The binder in this notebook covered a patch of its target where the ends of helices meet the edge of a strand. The patch is largely greasy, with a lysine along one side and polar loop and strand residues along the other. The target was a HIT family protein from Betaproteobacteria, and the sequence used may be only one of its domains. The binder was a small helical protein of 82 residues, and its first and fourth helices made the contacts. Nothing here was measured: structures came from a prediction model, and each effect on binding was judged by computation from how that model rated the interface.

Target sequence: MNNKEATCELCDQDGGEVIFRNDFLRVVLVKDADYPGFCRVICNAHIAEMTDLEIHQRSNMMMTVCKVEQALREVLQPDKINLASLGNMTPHLHWHVIPRFEYDKHFPQPIWGVAQREGKSLLPLDWRSRVIKNIVTQLSISVAPI

Starting binder: GLTKQQKQQMMGIALVIAQALPSPKDKKEFIENMREAVKTSNIAAELEEGIKPAKAILEKNGLEQFVDVLESVAEDYKKAEQ

This is the structural model for those sequences.
Amino acid sequence: MNNKEATCELCDQDGGEVIFRNDFLRVVLVKDADYPGFCRVICNAHIAEMTDLEIHQRSNMMMTVCKVEQALREVLQPDKINLASLGNMTPHLHWHVIPRFEYDKHFPQPIWGVAQREGKSLLPLDWRSRVIKNIVTQLSISVAPI
Amino acid sequence: GLTKQQKQQMMGIALVIAQALPSPKDKKEFIENMREAVKTSNIAAELEEGIKPAKAILEKNGLEQFVDVLESVAEDYKKAEQ
């Protein structure tokens, strides 16, 4: 499989709460009180860049990112979704999928930018279970038979 | 009662959830239990009861988030029967 970097956080740990895993990638929910629904789609192998993937793997990765985005939009109805790969701190291929609200802590800045306000959450108490359910459901369509 | 589409959806969801189980033995047992539950159930109430052995496997592995998913999906099917 991958005997890659023992010091890589995404090789050593899942990177969040695992919602989906196959031989190629995993989808995790990041525990972040400021950004409910923040997900990552993480390549299981220690591969640095999208273009290091075979073409069908690139397509599979981006299709998964889009399905996670759609699931989050349906449940959370965010003002925007942010998609970002980045990876300067952890050069192990992953995509951030981040629901954004105009009331969140950093809007319109990236979540790694300058805070604009305290932030708040207007989501129902059951948002987490609904997000997990819808992501699993969307991804079950892509793993449907053959 | 449970439709063919609902049964297919539940098995698809089970196959996704199974990938989170770390043990090949637990994965196989979970899938077998879910397949049996879907096969033998004609109404949502039977499915709710039938998936309990599969849910126990998830609980043993600390995967309560997926127990919640299975329960929520079964509840959706029950509401659709009404």

In the starting model, I13 and V16 on the binder's helix 1 lay against the target's helix, both touching V136, with V16 also reaching F20 and S140. From the binder's helix 4, F66 filled a nonpolar spot between the target's I19, I132 and V136, and V69 sat on I132 and K133. Next to F66, Q65 hydrogen-bonded to the target's E17 and touched I132. Further along, the target's K133 was ringed by the binder's S72, V73 and D76, with a hydrogen bond from S72 and a salt bridge from D76. This was the first template.

The first design carried F66Y/D76G on helix 4. If the pair was introduced, the predicted verdict for binding was a large impairment, so the template stayed. F66 had packed on the target's I19, I132 and V136, and D76 had paired with K133. The model could not place either new residue with confidence. Glycine has no charge to offer K133, which may have mattered, but the edits were not tested apart.

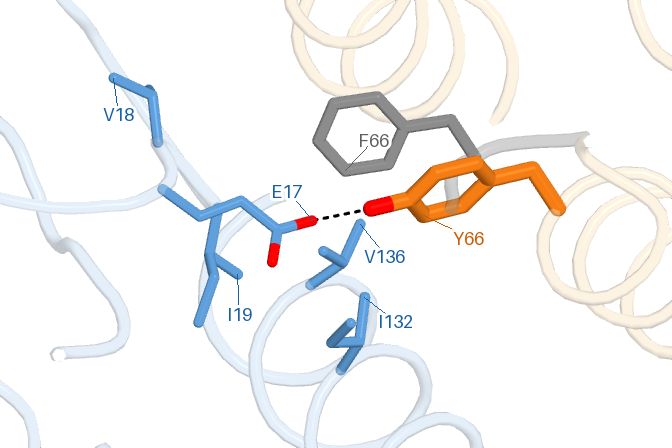
Close-up of F66Y, with the old side chain in gray, the new one in orange, and the target's E17, V18, I19, I132 and V136 in blue. In every panel, a dashed line is a polar contact in that particular model; only those that persist from model to model count as bonds in the text.

V16P/Q19A, on helix 1, came next. The design was scored against the template, and its predicted binding was judged much worse; neither edit was kept. V16 had rested on the target's F20, V136 and S140, while Q19 had only grazed R21 and N22. Neither replacement had a trustworthy position in the model. Proline is a poor fit inside a helix, a likely part of the trouble, though Q19A came along with it.

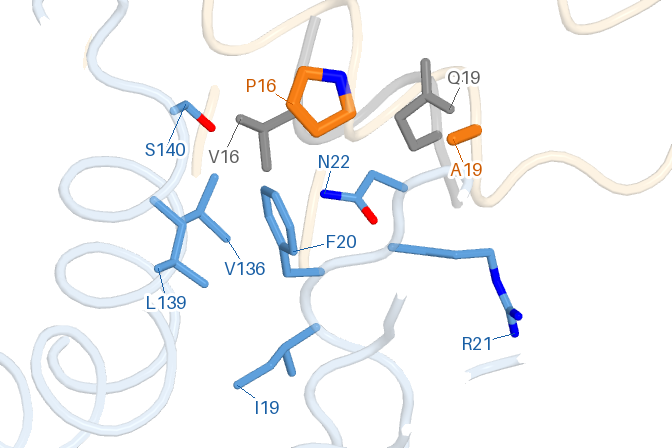
Close-up of V16P and Q19A beside the target's I19, F20, R21, N22, V136, L139 and S140.

V73A was made alone. It probably impaired binding, and by a wide margin in the prediction, so V73 remained. In the template this valine lay against the target's K133, alongside the chain that D76 held by its charge. The pose of A73 was too uncertain to read. As the only edit, it points to the valine's extra bulk being useful there.

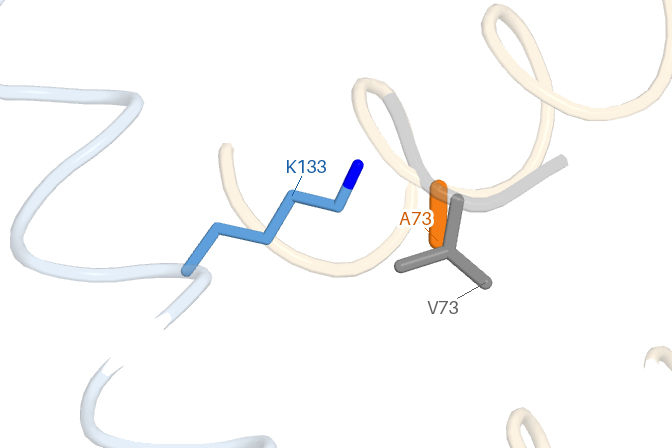
Close-up of V73A beside the target's K133.

G12R/V16I/V69A touched both helices. Introducing the three together strongly decreased the binder's predicted affinity for the target, and the template was unchanged. G12 had sat lightly by the target's S140, V16 on F20, V136 and S140, and V69 on I132 and K133. None of the new side chains was placed reliably. Arginine brought both length and charge to a spot that had held no side chain, a possible cause, but nothing separated it from the other edits.

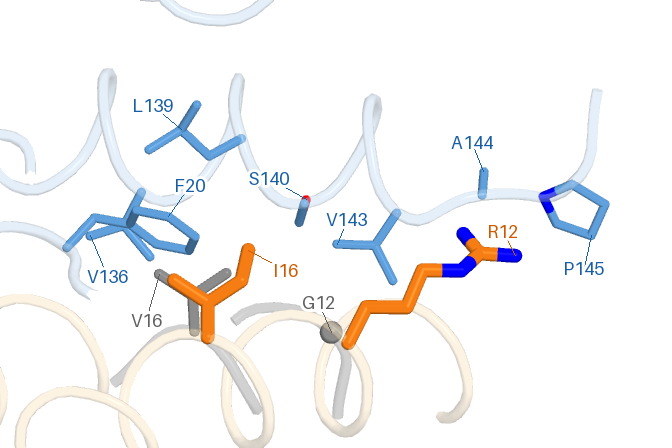
Close-up of V16I and G12R beside the target's F20, V136, L139, S140, V143, A144 and P145.

G12A/V16A/A20S was a set of small changes on helix 1. Built from the template, this design was predicted to be the stronger binder, and it became the new template with all three edits. A12 now packed on the target's A144. A16 kept F20 and S140 but let go of V136, and S20 lightly met V18 and R21, where A20 had made no steady contact. On helix 4, F66 lost its packing on I132. With contacts both gained and lost, the model does not explain the gain clearly or show which edit brought it.

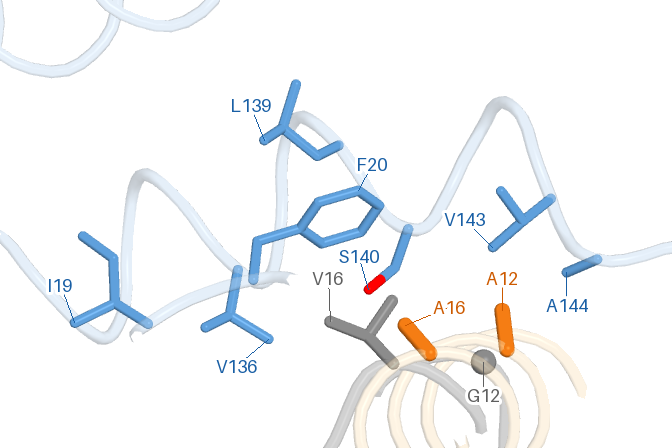
Close-up of V16A and G12A beside the target's I19, F20, V136, L139, S140, V143 and A144.

L15F/V69L/D76R followed on that template. If they were introduced, the computed verdict was a severe impairment, and none was carried forward. L15 had only brushed the target's P145, V69 had packed on I132, K133 and V136, and D76 had held its salt bridge to K133. The new residues could not be placed with confidence. R76 would set a positive charge where the target already has one, so repulsion is a fair suspicion, with the other edits still unresolved.

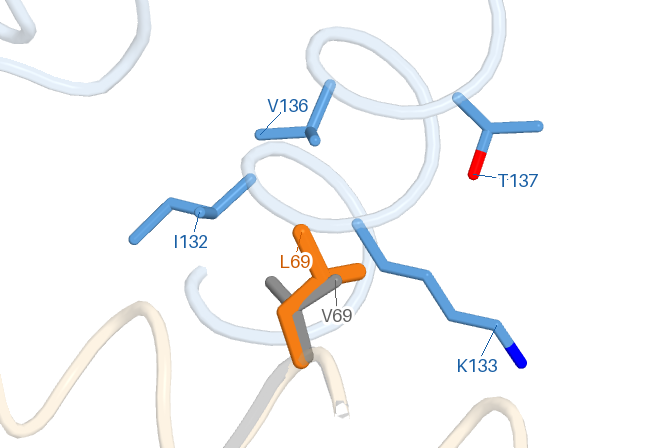
Close-up of V69L, laid onto the earlier design's pose, beside the target's I132, K133, V136 and T137.

A12L/A16F/V69S was the next combination. The design was scored against the template, and its binding was predicted to be far worse; the template held. A12 had packed on the target's A144, A16 on F20 and S140, and V69 on I132, K133 and V136. The model gave no dependable view of the replacements. Leucine and phenylalanine are much larger than the alanines they replaced, so crowding on helix 1 is plausible, although V69S also took nonpolar surface from helix 4.

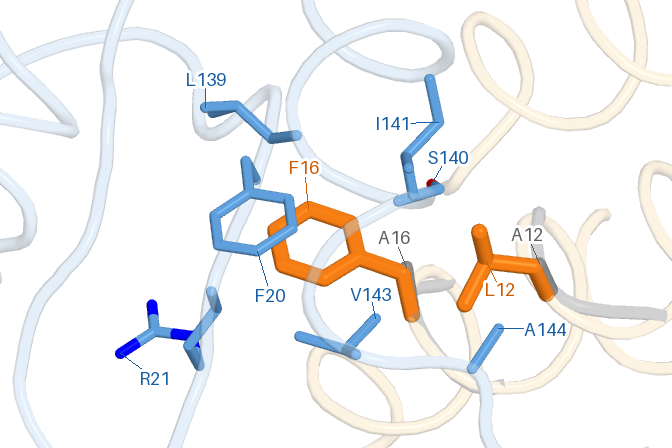
Close-up of A16F and A12L, laid onto the earlier design's pose, beside the target's F20, R21, L139, S140, I141, V143 and A144.

F66I/V69D/D76H changed helix 4 only. Together they probably impaired binding badly, according to the prediction, and all three were dropped. F66 had packed on the target's I19 and V136, V69 on I132, K133 and V136, and D76 had paired with K133. No reliable contacts could be read for the new side chains. D69 would have put a charge against the nonpolar I132 and V136, which may have cost something, but its share cannot be told from that of the other edits.

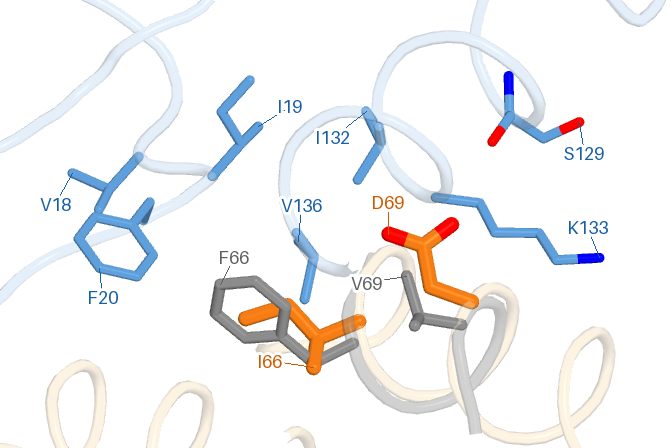
Close-up of V69D and F66I, laid onto the earlier design's pose, beside the target's V18, I19, F20, S129, I132, K133 and V136.

A12F/F66K put an aromatic ring on helix 1 and a charge on helix 4. Introducing them decreased the binder's predicted affinity for the target by a large amount, and the template stayed as it was. A12 had packed on the target's A144, and F66 on I19 and V136. Neither new residue was confidently positioned. A lysine suits a greasy spot poorly, one likely reason, but the bulk of F12 could have contributed as well.

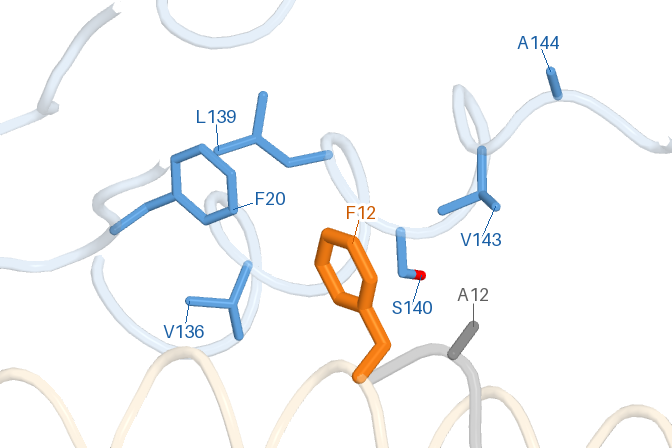
Close-up of A12F beside the target's F20, V136, L139, S140, V143 and A144.

A16V/F66M restored the valine of the starting binder at position 16 and exchanged a ring for a flexible chain at 66. Built from the template, the design was predicted to be the stronger binder, and both edits were carried forward. V16 packed on the target's L139 as well as on F20 and S140, while M66 kept V136 but not I19. Elsewhere Q19 now packed on F20 and hydrogen-bonded to N22, and S20 hydrogen-bonded to the backbone of R21. Q65 and V69 lost their packing on I132. The new polar contacts may have outweighed those losses; the edits were never separated.

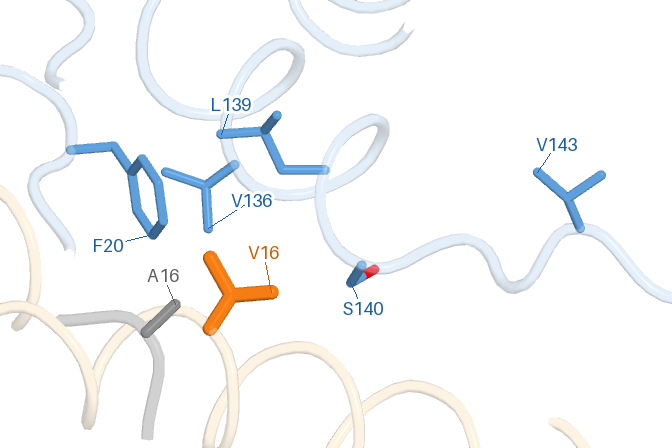
Close-up of A16V beside the target's F20, V136, L139, S140 and V143.

Q9M was a single edit on helix 1. If it was introduced, the predicted verdict was a marked impairment, and Q9 was retained. Q9 had only skimmed the target's T137, and M9 touched S140 and I141 just as lightly. The modelled change lay further along the helix: Q19 lost its hydrogen bond to N22, and S20 its bond to the backbone of R21. Those losses may account for the result, though why an edit at position 9 should cause them is not clear from the contacts.

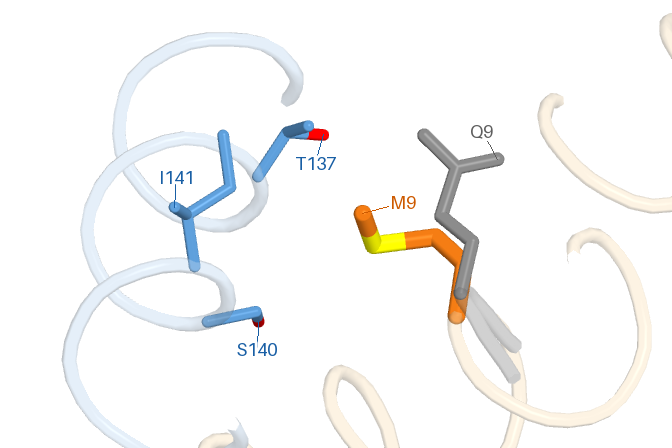
Close-up of Q9M beside the target's T137, S140 and I141.

D76N was also tested alone. Scored against the template, its binding was predicted to be much worse, and the aspartate stayed. D76 had formed a salt bridge with the target's K133, and N76 had no reliable position. Asparagine is close to aspartate in size but carries no charge, so the charge itself was probably what K133 needed.

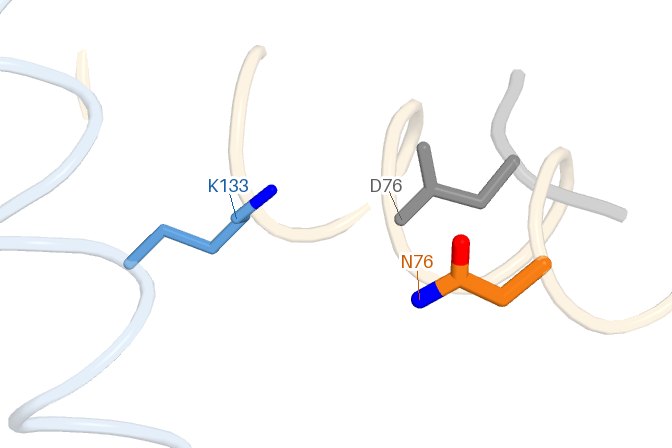
Close-up of D76N beside the target's K133.

M66V shortened the side chain at position 66. It probably impaired binding, a plain loss in the prediction though not an extreme one, and M66 was kept. M66 had packed on the target's V136, whereas V66 made only slight contact with I19, I132 and V136. Nearby, Q65 gained a hydrogen bond to the backbone of V18, and V69 regained I132. Valine is nonpolar too, so the likelier shortfall was reach.

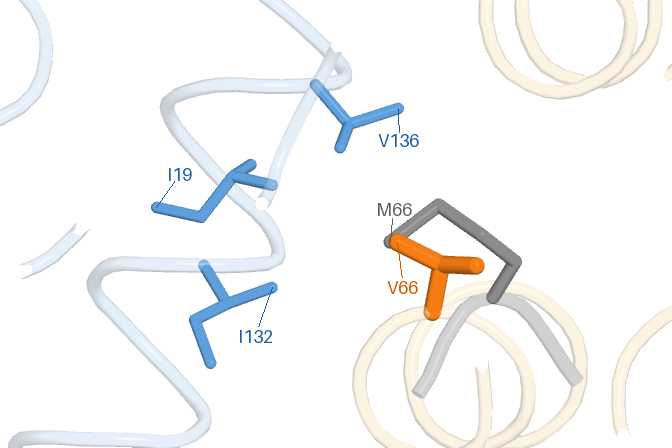
Close-up of M66V beside the target's I19, I132 and V136.

Q65R placed a positive charge at the top of the helix 4 contact. Introducing it decreased the binder's predicted affinity for the target sharply, so Q65 remained. Q65 had hydrogen-bonded to the target's E17 and R128. R65 packed on E17 and I132 and formed a salt bridge with E17, but it also sat close to R128. Repulsion between the two arginines may have outweighed the attraction to E17.

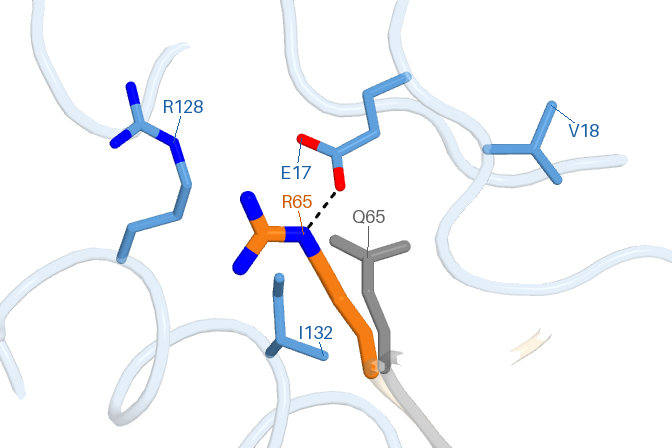
Close-up of Q65R beside the target's E17, V18, R128 and I132.

Q19L/S72Q altered a polar residue on each helix. Built from the template, this design was predicted to be much the weaker binder, and both edits were discarded. Q19 had packed on the target's F20 and N22 and hydrogen-bonded to N22; S72 had packed on K133 and hydrogen-bonded to it. The model settled on no clear placement for L19 or Q72. Leucine's side chain cannot hydrogen-bond to N22, a probable cost, but S72Q was not tested separately.

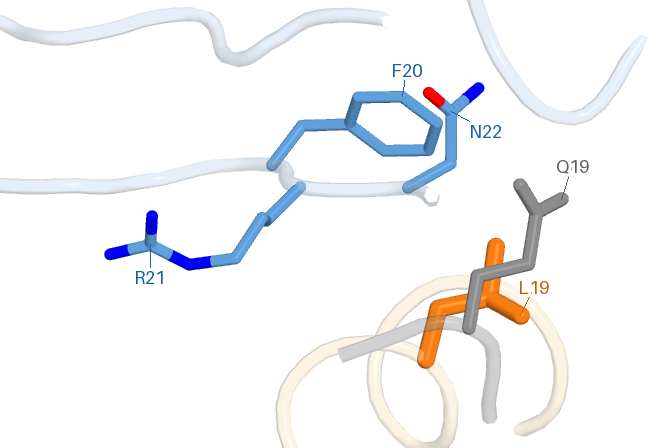
Close-up of Q19L beside the target's F20, R21 and N22.

I13M/S72H again paired the two helices. If they were introduced, the computed verdict for binding was a heavy impairment, and the template did not change. M13 packed on the target's V136 and T137, where I13 had made only light contact with them and S140. H72 grazed S129 and K133, without the packing and hydrogen bond that S72 had given K133. Q65 and V69 gained packing on I132, and V73 on K133. The lost hydrogen bond may have counted for more than the added packing, though the edits came together.

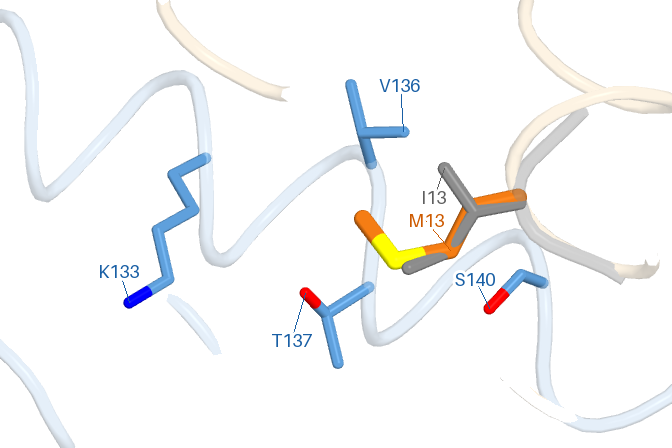
Close-up of I13M beside the target's K133, V136, T137 and S140.

S72D set a second acid near the lysine. Scored against the template, its binding was predicted to be worse, by a plain margin, and S72 was kept. D72 still packed on the target's K133 but lacked the serine's hydrogen bond to it. With D76 already paired to that lysine, another negative charge apparently did not make up for the loss.

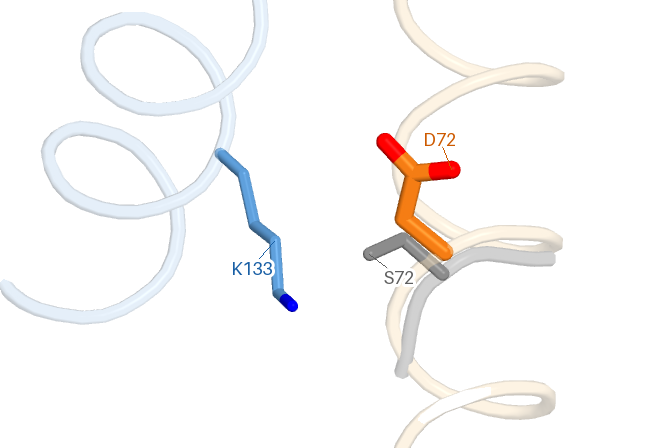
Close-up of S72D beside the target's K133.

Q65H returned to position 65 with a ring that can hydrogen-bond. It probably improved binding, in the model's judgment, and it was carried into the template. The hydrogen bonds from Q65 to the target's E17 and R128 gave way to one from H65 to the backbone of I19, and H65 also packed on I19. M66 gained packing on F20. Histidine offers both polarity and a flat surface, which may suit this strand edge.

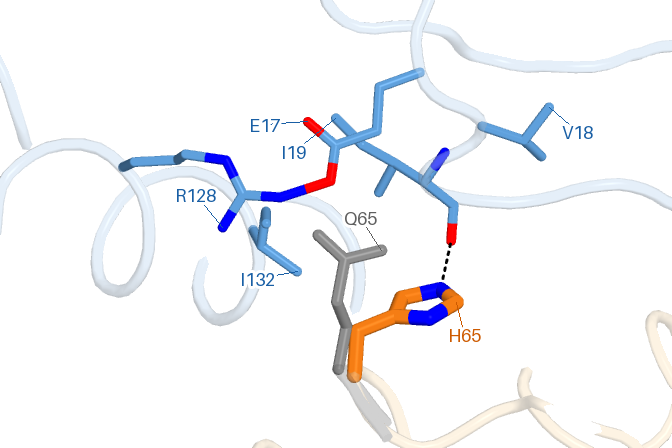
Close-up of Q65H beside the target's E17, V18, I19, R128 and I132.

M66W put a large aromatic side chain at position 66. Introducing it greatly decreased the predicted affinity for the target, and M66 stayed. The methionine had packed on the target's F20 and V136; the tryptophan could not be confidently placed. Its size is the likeliest difficulty, since it is far bulkier than the methionine.

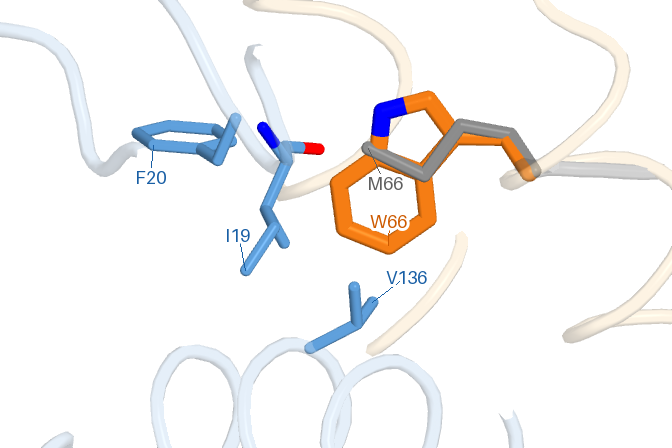
Close-up of M66W, laid onto the earlier design's pose, beside the target's I19, F20 and V136.

The best design was therefore the template that carried Q65H. It differed from the starting binder by G12A, A20S, Q65H and F66M, with V16 back in place, and was predicted to bind far better than the start, through an interface modelled with confidence.

Final binder: GLTKQQKQQMMAIALVIAQSLPSPKDKKEFIENMREAVKTSNIAAELEEGIKPAKAILEKNGLEHMVDVLESVAEDYKKAEQ

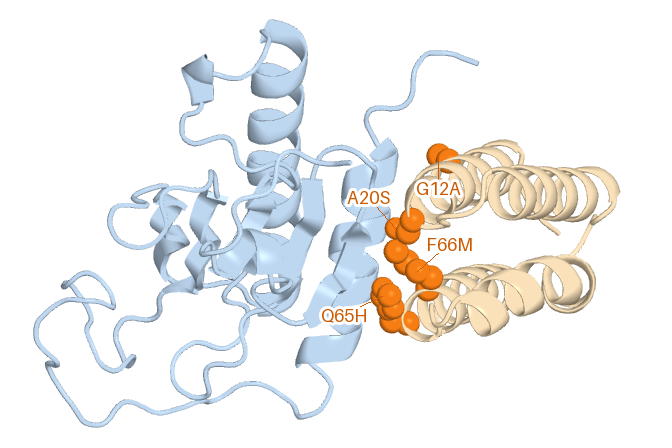
The whole final complex, with the target in pale blue, the binder in pale orange, and the side chains that differ from the start as orange spheres.

What the predictions favored on this target was a nonpolar center with well-matched polar contacts around it. The clearest demand came from the target's K133. It wanted an acid at binder position 76, since removing the charge alone was costly, and V73 beside it, since trimming that to alanine was costly too. Position 72 favored serine, small and able to hydrogen-bond; aspartate was worse there, and glutamine and histidine failed in company with other edits.

Over the target's F20, I19 and V136, position 66 favored a nonpolar side chain of middling size and some reach. Methionine outscored valine and tryptophan in direct comparisons, while its advantage over phenylalanine came together with A16V. Valine at 69 is best left alone, though every replacement there was tested alongside other edits. On helix 1, position 16 took valine or alanine in the better designs, and position 12 took alanine; larger residues at either place, and proline at 16, appeared only in weak combinations.

Along the strand edge, histidine at 65 was favored for its contact with I19, and arginine was disfavored near the target's R128. Glutamine at 19 and serine at 20 are worth keeping for their modelled hydrogen bonds to N22 and R21, though neither was isolated. The things to avoid, as far as these predictions go, are an uncharged or positive residue facing K133, a charge in the greasy center, and bulk where helix 1 runs close to the target.